# Reading a nanobody interface on a carrier domain, one edit at a time

Target, a carrier domain-containing protein from Robinsoniella sp. RHS: MEGVIGMYERKEIYSIIRNILRTLFGDDYTECDFDSIGENDRIDDLFEVNSIMAIQIIVCFENEMEFELEDEDLTQETVTSLKNLAECYYQRKGNKELT

Binder, the starting nanobody (VHH): QVQLQESGGGLVQAGGSLRLSCAVSGILSSIRAMYWYRQAPGKQRELVAIITKSGSTHYADSAKGRFTISRDNTKNTVYLQMDNLKPEDTAVYYCNAYRGLEQYWGQGTQVTVSS

In silico complex, binder last:
């Protein structure tokens, strides 16, 4: 597995986030087509997301990516869309590789 | 497999305190976050607190300032210290973990706060 640890492609990241949302919300949102969630769709429009649930989404994402974001990223703003969360990951991953 | 077992619930007067424990079996180092949920009768289960592997803590608004989540890795245990308890805190409290997208739940421990 060590040889497969690396940068995720954006499509892969979106698939991972969709699976997290399915895991967290699927039981309550049984008619949602999670595979059809677009990169700019507002997650807080699709689901009831309060502040601590936003953290749960982020932490599940960190677990799947095996990469910890910064404490300042643990906000509802980070998870407003698939694109926002993915960009946060790329920005932090790129910064750590530069330093 | 991960197994979770809560303890420490009970009956307490309003304003009192309880400390819940969640004993974790299995590979704790592969778990990036531990969660406490609660469910009152007739209500949806709600997320109360999160502690990450790095030690960051996060709370629902209803718990902020009154509840403290912590972990002791040497004992493979996560705690929820609940202070200034209110009757609306009455619920079954569950600990929860994710390993990947697989969820693990304890059986729950009852907390009853009398006025």
């Amino acid at each position: 597995m060590e040889g497969v640890i690396g940068m995720y492609e954006r499509k892969e990241i979106y698939s991972i986030i969709r699976n997290i949302l399915r895991t967290l919300f699927g039981d309550d949102y049984t008619e949602c087509d999670f595979d059809s969630i677009g990169e700019n769709d507002r997650i807080d429009d699709l689901f009831e997301v309060n502040s601590i649930m936003a953290i749960q989404i982020i932490v599940c994402f960190e677990n799947e990516m095996e990469f910890e974001l910064e404490d300042e990223d643990l906000t509802q703003e980070t998870v407003t869309s698939l694109k926002n969360l993915a960009e946060c990951y790329y920005q932090r991953k790129g910064n750590k590789e530069l330093t | 497999q991960v197994q979770l077992q809560e303890s420490g619930g009970g009956l307490v007067q309003a304003g009192g305190s309880l400390r819940l424990s969640c004993a974790v079996s299995g590979i704790l180092s592969s778990i990036r976050a531990m969660y406490w949920y609660r469910q009152a009768p007739g209500k949806q289960r709600e997320l109360v607190a999160i502690i990450t592997k790095s030690g960051s803590t996060h709370y629902a608004d209803s718990a902020k300032g009154r509840f403290t989540i912590s972990r002791d890795n040497t004992k493979n245990t996560v705690y929820l210290q609940m202070d200034n308890l209110k009757p609306e805190d009455t619920a079954v409290y569950y600990c929860n973990a994710y390993r990947g997208l697989e969820q693990y739940w304890g059986q729950g421990t009852q907390v009853t706060v009398s006025s």

Every structure and every outcome below is computed; none has been measured. Residues are numbered sequentially along each chain shown.

Carrier domains typically hold their cargo on a flexible arm attached to a conserved serine. The site here is mostly helical, and it has two characters. One is a fairly nonpolar surface, with the target's Ile20, Leu24, Ile52, Ile55, Val59 and Cys60. The other is an acidic edge that includes Glu64, Glu66 and Glu68.

In the starting model, the binder's Tyr35 (CDR1) and Ile50 (CDR2) cover Gln56 on the target, and Arg32 (CDR1) pairs with Glu68. In CDR3, Tyr98 rests on Leu24 and Cys60, while Leu101 rests on Asn19, Ile20 and Glu64. Each mutant below is compared with the running best, which at first is this starting design.

## CDR1 and CDR2 over the helix

Is predicted binding to the target enhanced by the p.Tyr35Thr/p.Tyr59Asn mutant?

Result: No, it is predicted to be diminished, and the starting design remains the running best. Tyr35 in CDR1 packs against the target's Gln56, and Thr35 makes no lasting contact. Tyr59 in CDR2 only grazes Ile52, and Asn59 loses even that. Threonine is much smaller than tyrosine, which may leave Gln56 uncovered, but the two edits are not separated.

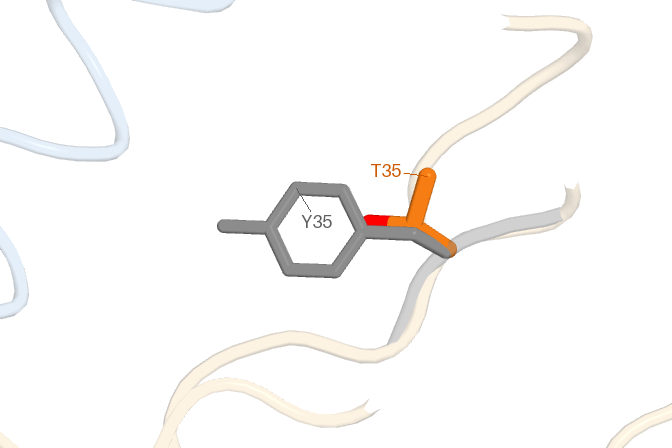
Close-up of p.Tyr35Thr, with the old binder laid onto the new pose; the old side chain is gray, the new one orange, and no target residue is close enough to be drawn. The close-ups each come from a single predicted structure, whose polar contacts are dashed; the description keeps to bonds found in a majority of the models.

## The CDR3 loop

Does p.Gly100Gln render the binder less effective, by prediction, at binding the target?

Result: No, it is predicted to be far more effective, and the mutant becomes the running best. Gly100 offers a backbone hydrogen bond to the target's Asn63. Gln100 gives that up and only brushes Glu64. Its neighbor Tyr98 now packs on Thr23 and Glu64 and hydrogen-bonds to Glu64. Those contacts may contribute, but they don't fully explain so large a gain.

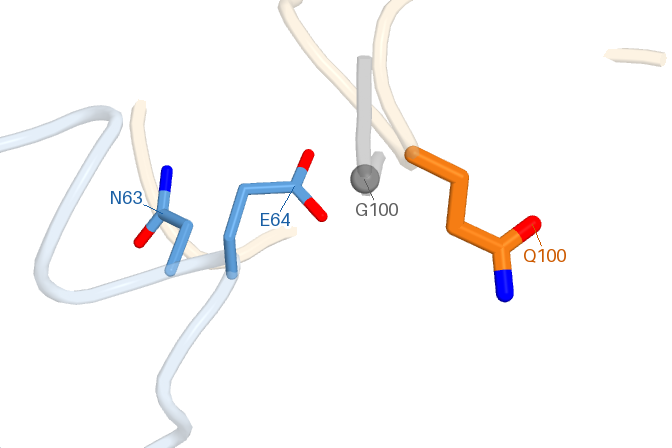
Close-up of p.Gly100Gln beside the target's Asn63 and Glu64.

Where is the p.Leu101Lys/p.Gln103Thr mutant predicted to land relative to the running best?

Result: Far below it, by prediction, so the running best stays. Leu101 packs on Asn19, Ile20 and Glu64, and its backbone hydrogen-bonds to Thr23 and Glu64. Lys101 keeps only the packing on Glu64. Gln103's side chain hydrogen-bonds to the backbone of Thr23, and Thr103 has no steady contact. A charged lysine is probably a poor partner for nonpolar Ile20, though either edit could be costly.

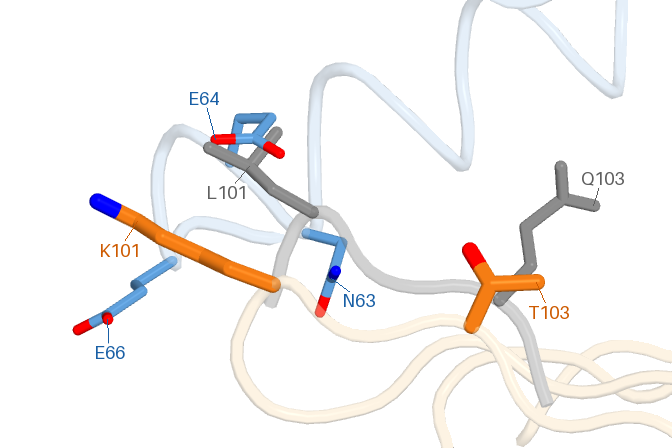
Close-up of p.Leu101Lys/p.Gln103Thr, with the old binder laid onto the new pose, near the target's Asn63, Glu64 and Glu66.

Is predicted binding enhanced by the p.Ser54Ile/p.Tyr98Phe mutant?

Result: No, it is essentially unaltered in the prediction, and the running best stays. Ser54 in CDR2 just touches Glu68, and Ile54 touches nothing steadily. Phe98 loses tyrosine's hydrogen bond to Glu64 but keeps its packing on Thr23, Cys60 and Glu64, and adds Ile20 and Leu24. The extra nonpolar packing may offset the lost hydrogen bond.

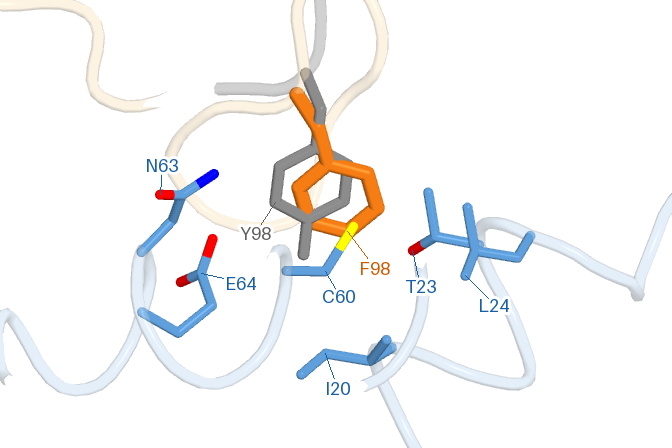
Close-up of p.Tyr98Phe among the target's Ile20, Thr23, Leu24, Cys60, Asn63 and Glu64.

## CDR1 and position 98

Does p.Ala33Lys/p.Tyr35His render the binder less effective, by prediction, at binding the target?

Result: Yes, far less effective in the prediction, so the running best stays. Ala33 lightly touches the target's Val59, and Tyr35 packs on Gln56. The mutant's binding pose is not predicted reliably, so its new contacts can't be read. One possible reason is that Lys33 would place a charge beside nonpolar Val59, but the edits are not separated.

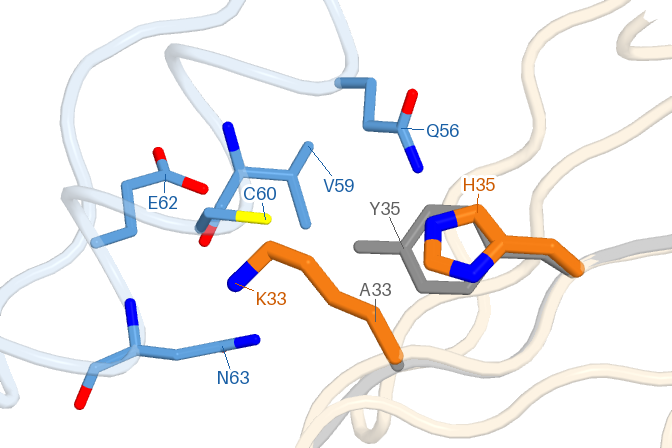
Close-up of p.Ala33Lys/p.Tyr35His, laid onto the earlier design's pose, near the target's Gln56, Val59, Cys60, Glu62 and Asn63.

Where is the p.Tyr98Phe mutant, now without any edit at Ser54, predicted to land relative to the running best?

Result: On par, by prediction, so the running best stays. Phe98 again gives up the hydrogen bond to Glu64 and gains packing on Ile20 and Leu24. With this edit alone, the inference is firmer: an aromatic ring seems to serve here with or without tyrosine's hydroxyl.

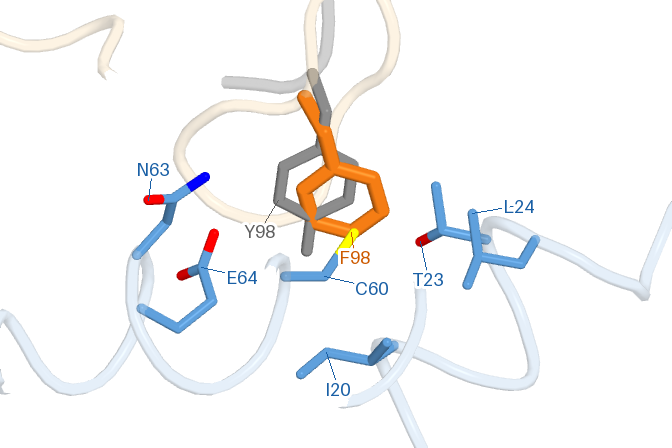
Close-up of p.Tyr98Phe on its own, with the target's Ile20, Thr23, Leu24, Cys60, Asn63 and Glu64.

Is predicted binding enhanced by the p.Ala33Val/p.Tyr35Leu mutant?

Result: No, it is predicted to be greatly diminished, and the running best stays. Val33 touches Val59 as lightly as Ala33 does, but Leu35 loses Tyr35's packing on Gln56. The pose shifts: Arg32 forms salt bridges with Glu62 and Asp71, while Ile50 leaves Gln56 and Ala60 leaves Ile52. Leucine has no aromatic ring, which may be why it fails to replace tyrosine against Gln56.

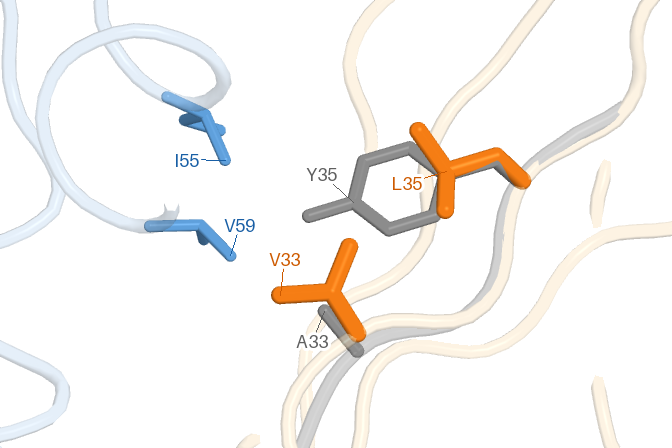
Close-up of p.Ala33Val/p.Tyr35Leu, with the old binder laid onto the new pose, near the target's Ile55 and Val59.

## Leu101 and the CDR2 floor

Does p.Leu101Arg render the binder less effective, by prediction, at binding the target?

Result: Yes, it is predicted to be less effective, and the running best stays. Arg101 still packs on Asn19, and its backbone still bonds to Thr23. It loses the packing on Ile20 and Glu64 and the backbone hydrogen bond to Glu64. This edit stands alone, so the drop belongs to it, and charge facing Ile20 is a likely cause.

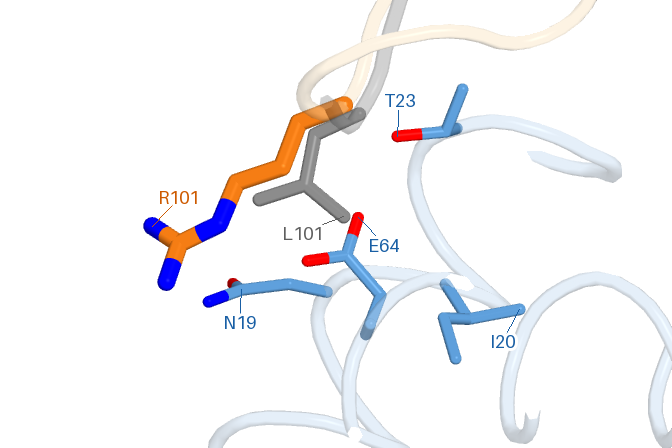
Close-up of p.Leu101Arg with the target's Asn19, Ile20, Thr23 and Glu64.

Where is the p.Ile50Arg/p.Thr52Tyr mutant predicted to land relative to the running best?

Result: Below it, by prediction, so the running best stays. Ile50 packs on Ile52, Ile55 and Gln56. Arg50 instead forms a salt bridge with Asp71 and a side-chain hydrogen bond to the backbone of Leu69. Tyr52 trades Val59 for Glu62 and Glu68. The pose shifts, and Leu47 leaves Ile52 and Gln56. The new polar contacts probably don't repay the lost nonpolar ones.

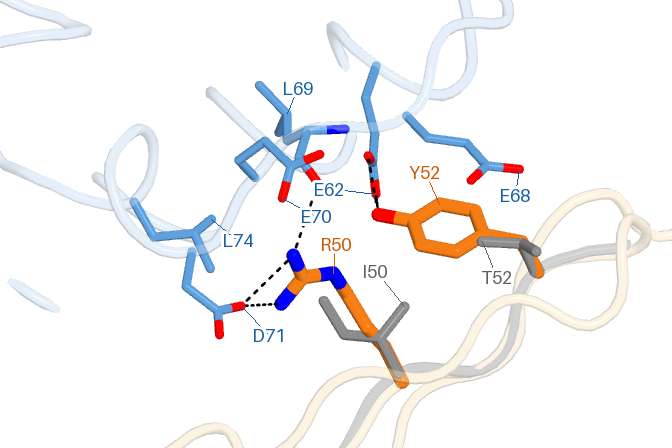
Close-up of p.Ile50Arg/p.Thr52Tyr, with the old binder laid onto the new pose, near the target's Glu62, Glu68, Leu69, Glu70, Asp71 and Leu74.

## Positions 98 and 101 in CDR3

Is predicted binding enhanced by the p.Tyr59Ser/p.Tyr98Asp mutant?

Result: No, it is predicted to be diminished, and the running best stays. Ser59 grazes Ile52 just as Tyr59 does. Asp98 keeps only a faint touch on Cys60, losing Thr23 and Glu64, and the hydrogen bonds from Leu101 and Gln103 to Thr23 disappear too. A small, negative side chain near Glu64 is a plausible cause, though the edits come together.

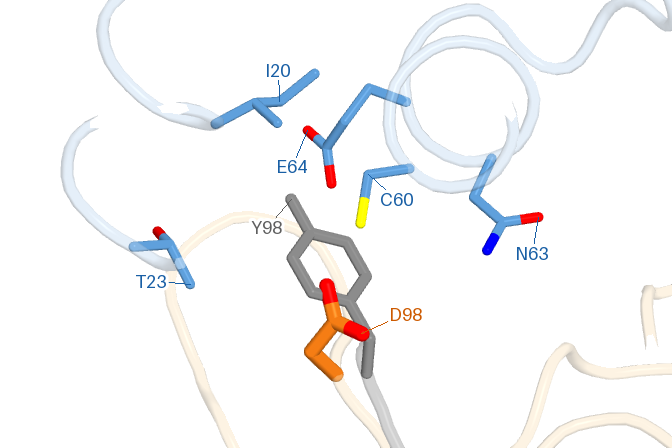
Close-up of p.Tyr98Asp with the target's Ile20, Thr23, Cys60, Asn63 and Glu64.

Does p.Tyr98Leu/p.Leu101Glu render the binder less effective, by prediction, at binding the target?

Result: Yes, far less effective in the prediction, so the running best stays. Leu98 packs only on Thr23, without Cys60 or Glu64. Glu101 hydrogen-bonds to Asn19 and keeps its backbone bond to Thr23, but loses Ile20 and Glu64. Negative charge on this acidic side of the target may well be unfavorable; the share of each edit is unknown.

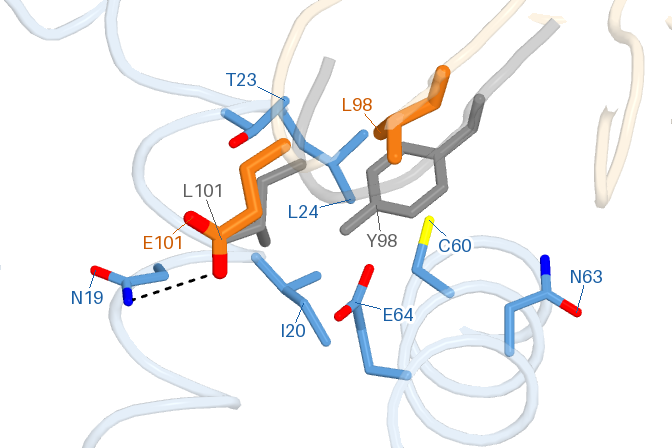
Close-up of p.Tyr98Leu/p.Leu101Glu with the target's Asn19, Ile20, Thr23, Leu24, Cys60, Asn63 and Glu64.

Where is the p.Tyr98His/p.Leu101Lys mutant predicted to land relative to the running best?

Result: Far below it, by prediction, so the running best stays. His98 packs on Val59 instead of Thr23, Cys60 and Glu64. Lys101 forms a salt bridge with Glu66 but abandons Asn19, Ile20 and both backbone hydrogen bonds. The pose shifts, and Tyr35 and Ile50 both lose Gln56. The new salt bridge apparently doesn't make up for the losses.

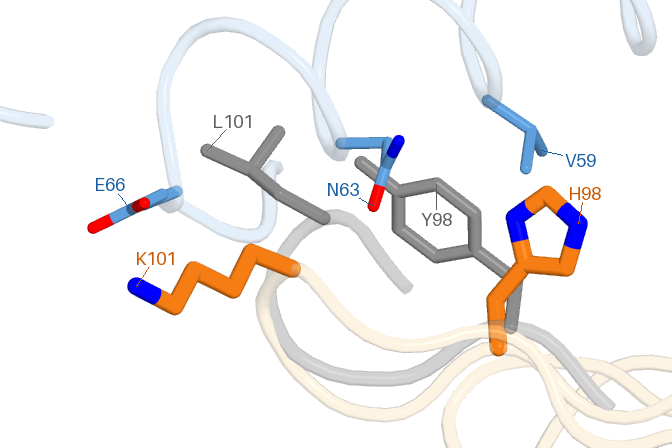
Close-up of p.Tyr98His/p.Leu101Lys, with the old binder laid onto the new pose, near the target's Val59, Asn63 and Glu66.

Is predicted binding enhanced by the p.Leu101Gly mutant?

Result: No, it is essentially unaltered in the prediction, and the running best stays. Gly101 loses all of leucine's packing on Asn19, Ile20 and Glu64 but keeps the backbone hydrogen bonds to Thr23 and Glu64. The packing therefore seems to matter less than it looks, and a charge at 101 may hurt more than a missing side chain.

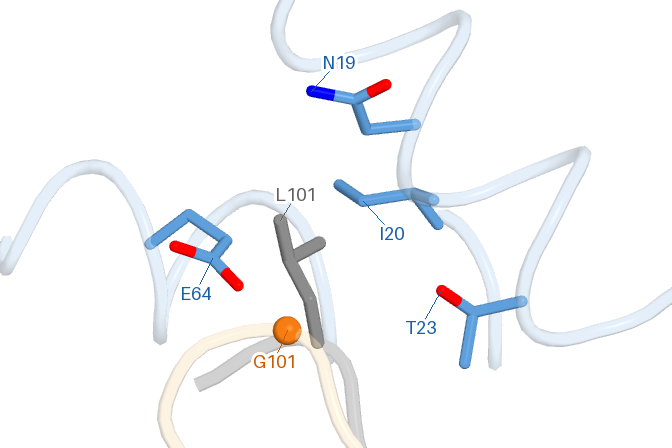
Close-up of p.Leu101Gly with the target's Asn19, Ile20, Thr23 and Glu64.

## Across the three CDRs

Does p.Ala33Gln/p.Gln100Asp render the binder less effective, by prediction, at binding the target?

Result: No, it is predicted to be more effective, and the mutant becomes the running best. Gln33 packs on Val59, which Ala33 only touches. Asp100 brushes Glu64 as lightly as Gln100 does, and Leu47 gains Met53. Tyr98 loses its packing on Glu64, and Leu101 its backbone bond there. The longer Gln33 may help by covering more of Val59, but the edits are not separated.

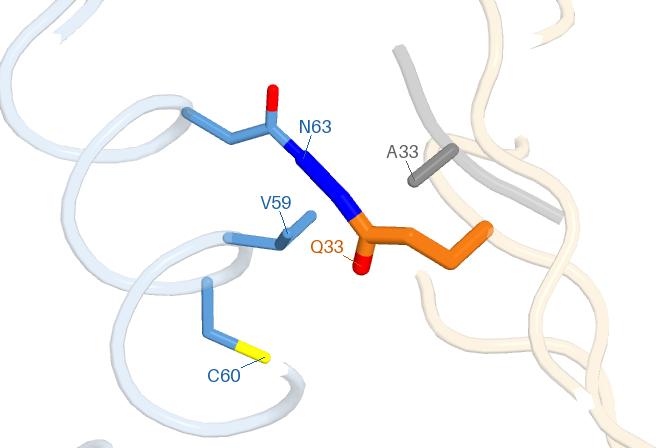
Close-up of p.Ala33Gln with the target's Val59, Cys60 and Asn63.

Where is the p.Ser56Arg/p.His58Tyr mutant predicted to land relative to the running best?

Result: Above it, by prediction, and it becomes the running best. Both positions lie in CDR2. Ser56 has no steady contact, whereas Arg56 forms salt bridges with Glu62 and Glu68. Tyr58 keeps His58's packing on Ile55 and adds Leu74. Positive charge suits the acidic edge, a likely part of the gain, though Tyr58 may share it.

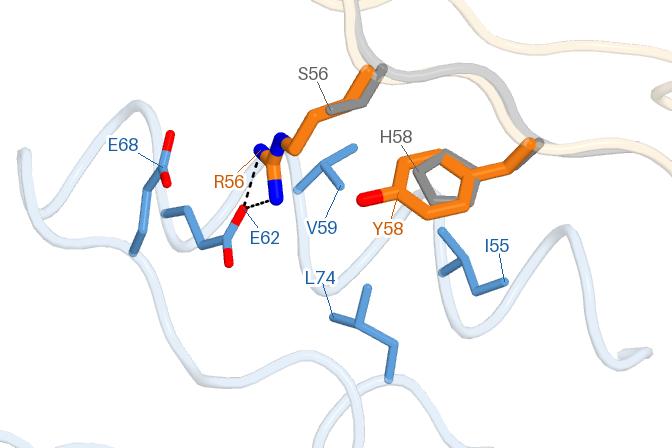
Close-up of p.Ser56Arg/p.His58Tyr with the target's Ile55, Val59, Glu62, Glu68 and Leu74.

Is predicted binding enhanced by the p.Gln103Leu mutant?

Result: No, it is essentially unaltered in the prediction, and the running best stays. Gln103's side chain hydrogen-bonds to the backbone of Thr23. Leu103 gives that up and packs on Thr23 and Leu24. One kind of contact seems to substitute for the other.

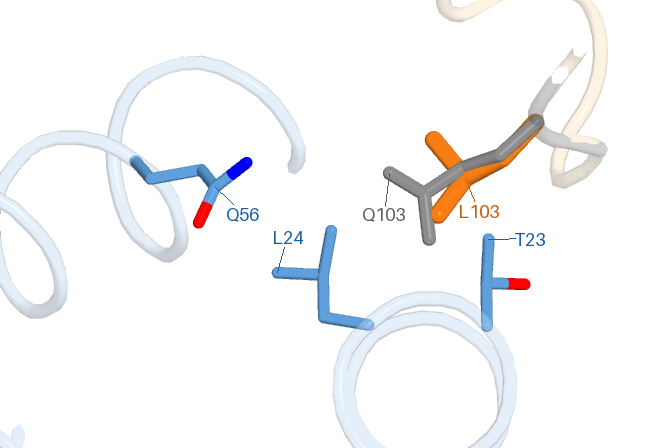
Close-up of p.Gln103Leu with the target's Thr23, Leu24 and Gln56.

Does p.Gln33Ala/p.Thr52Val render the binder less effective, by prediction, at binding the target?

Result: Yes, it is predicted to be less effective, and the running best stays. Ala33 returns to a light touch on Val59, while Val52 packs there just as Thr52 does. Arg56 also loses its salt bridge with Glu62. The smaller side chain at 33 is the likelier cause, but the pair isn't separated.

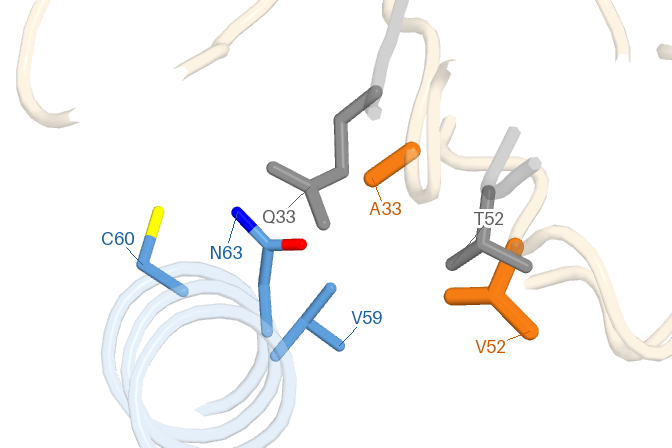
Close-up of p.Gln33Ala/p.Thr52Val with the target's Val59, Cys60 and Asn63.

Where is the p.Tyr58Phe/p.Leu101Phe mutant predicted to land relative to the running best?

Result: On par, by prediction, so the running best stays. Phe58 packs on Ile55 and Leu74 exactly as Tyr58 does. Phe101 keeps leucine's contacts and adds Ile16. Asp100 now sits close to the like-charged Glu64, which may cancel some of the benefit of the added packing.

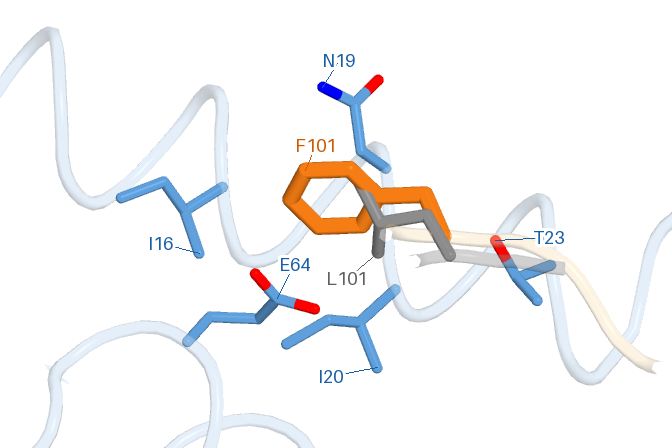
Close-up of p.Leu101Phe with the target's Ile16, Asn19, Ile20, Thr23 and Glu64.

The overall best is therefore the mutant that added p.Ser56Arg/p.His58Tyr. Relative to the start it carries Gln33, Arg56, Tyr58 and Asp100, and it is predicted to bind far better.

Final binder: QVQLQESGGGLVQAGGSLRLSCAVSGILSSIRQMYWYRQAPGKQRELVAIITKSGRTYYADSAKGRFTISRDNTKNTVYLQMDNLKPEDTAVYYCNAYRDLEQYWGQGTQVTVSS

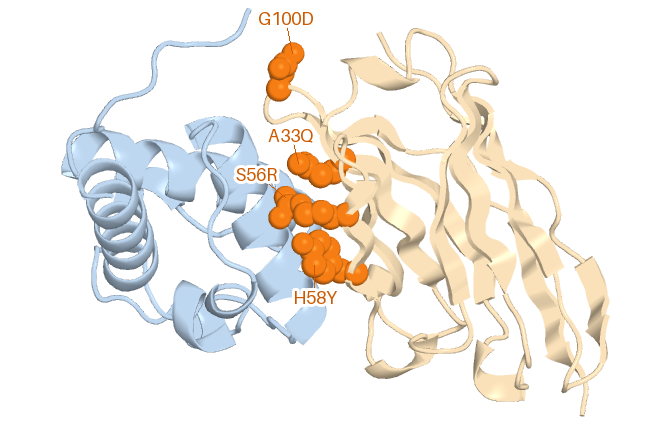
The whole final complex, with the target pale blue, the binder pale orange, and the side chains that differ from the start shown as orange spheres.

## What this target wants from a binder

The predictions favor a nonpolar and aromatic center with positive charge at the acidic edge. Tyr35 over Gln56 looks important, since every mutant that replaces it falls, though always alongside another edit. Ile50 seems best left nonpolar, facing Ile52 and Ile55. Position 33 appears to want a side chain long enough to pack on Val59, without lysine's charge.

In CDR2, arginine at 56 suits Glu62 and Glu68, and an aromatic at 58 suits Ile55 and Leu74. In CDR3, position 98 favors tyrosine or phenylalanine. Position 101 tolerates leucine, glycine and probably phenylalanine, but every charged replacement tried there scores lower. Position 103 accepts glutamine or leucine. Replacing Gly100 is strongly favored, for reasons the contacts leave partly open.

The thing to avoid is buying a new salt bridge at the price of the central packing: where the pose shifts to make one, predicted binding falls.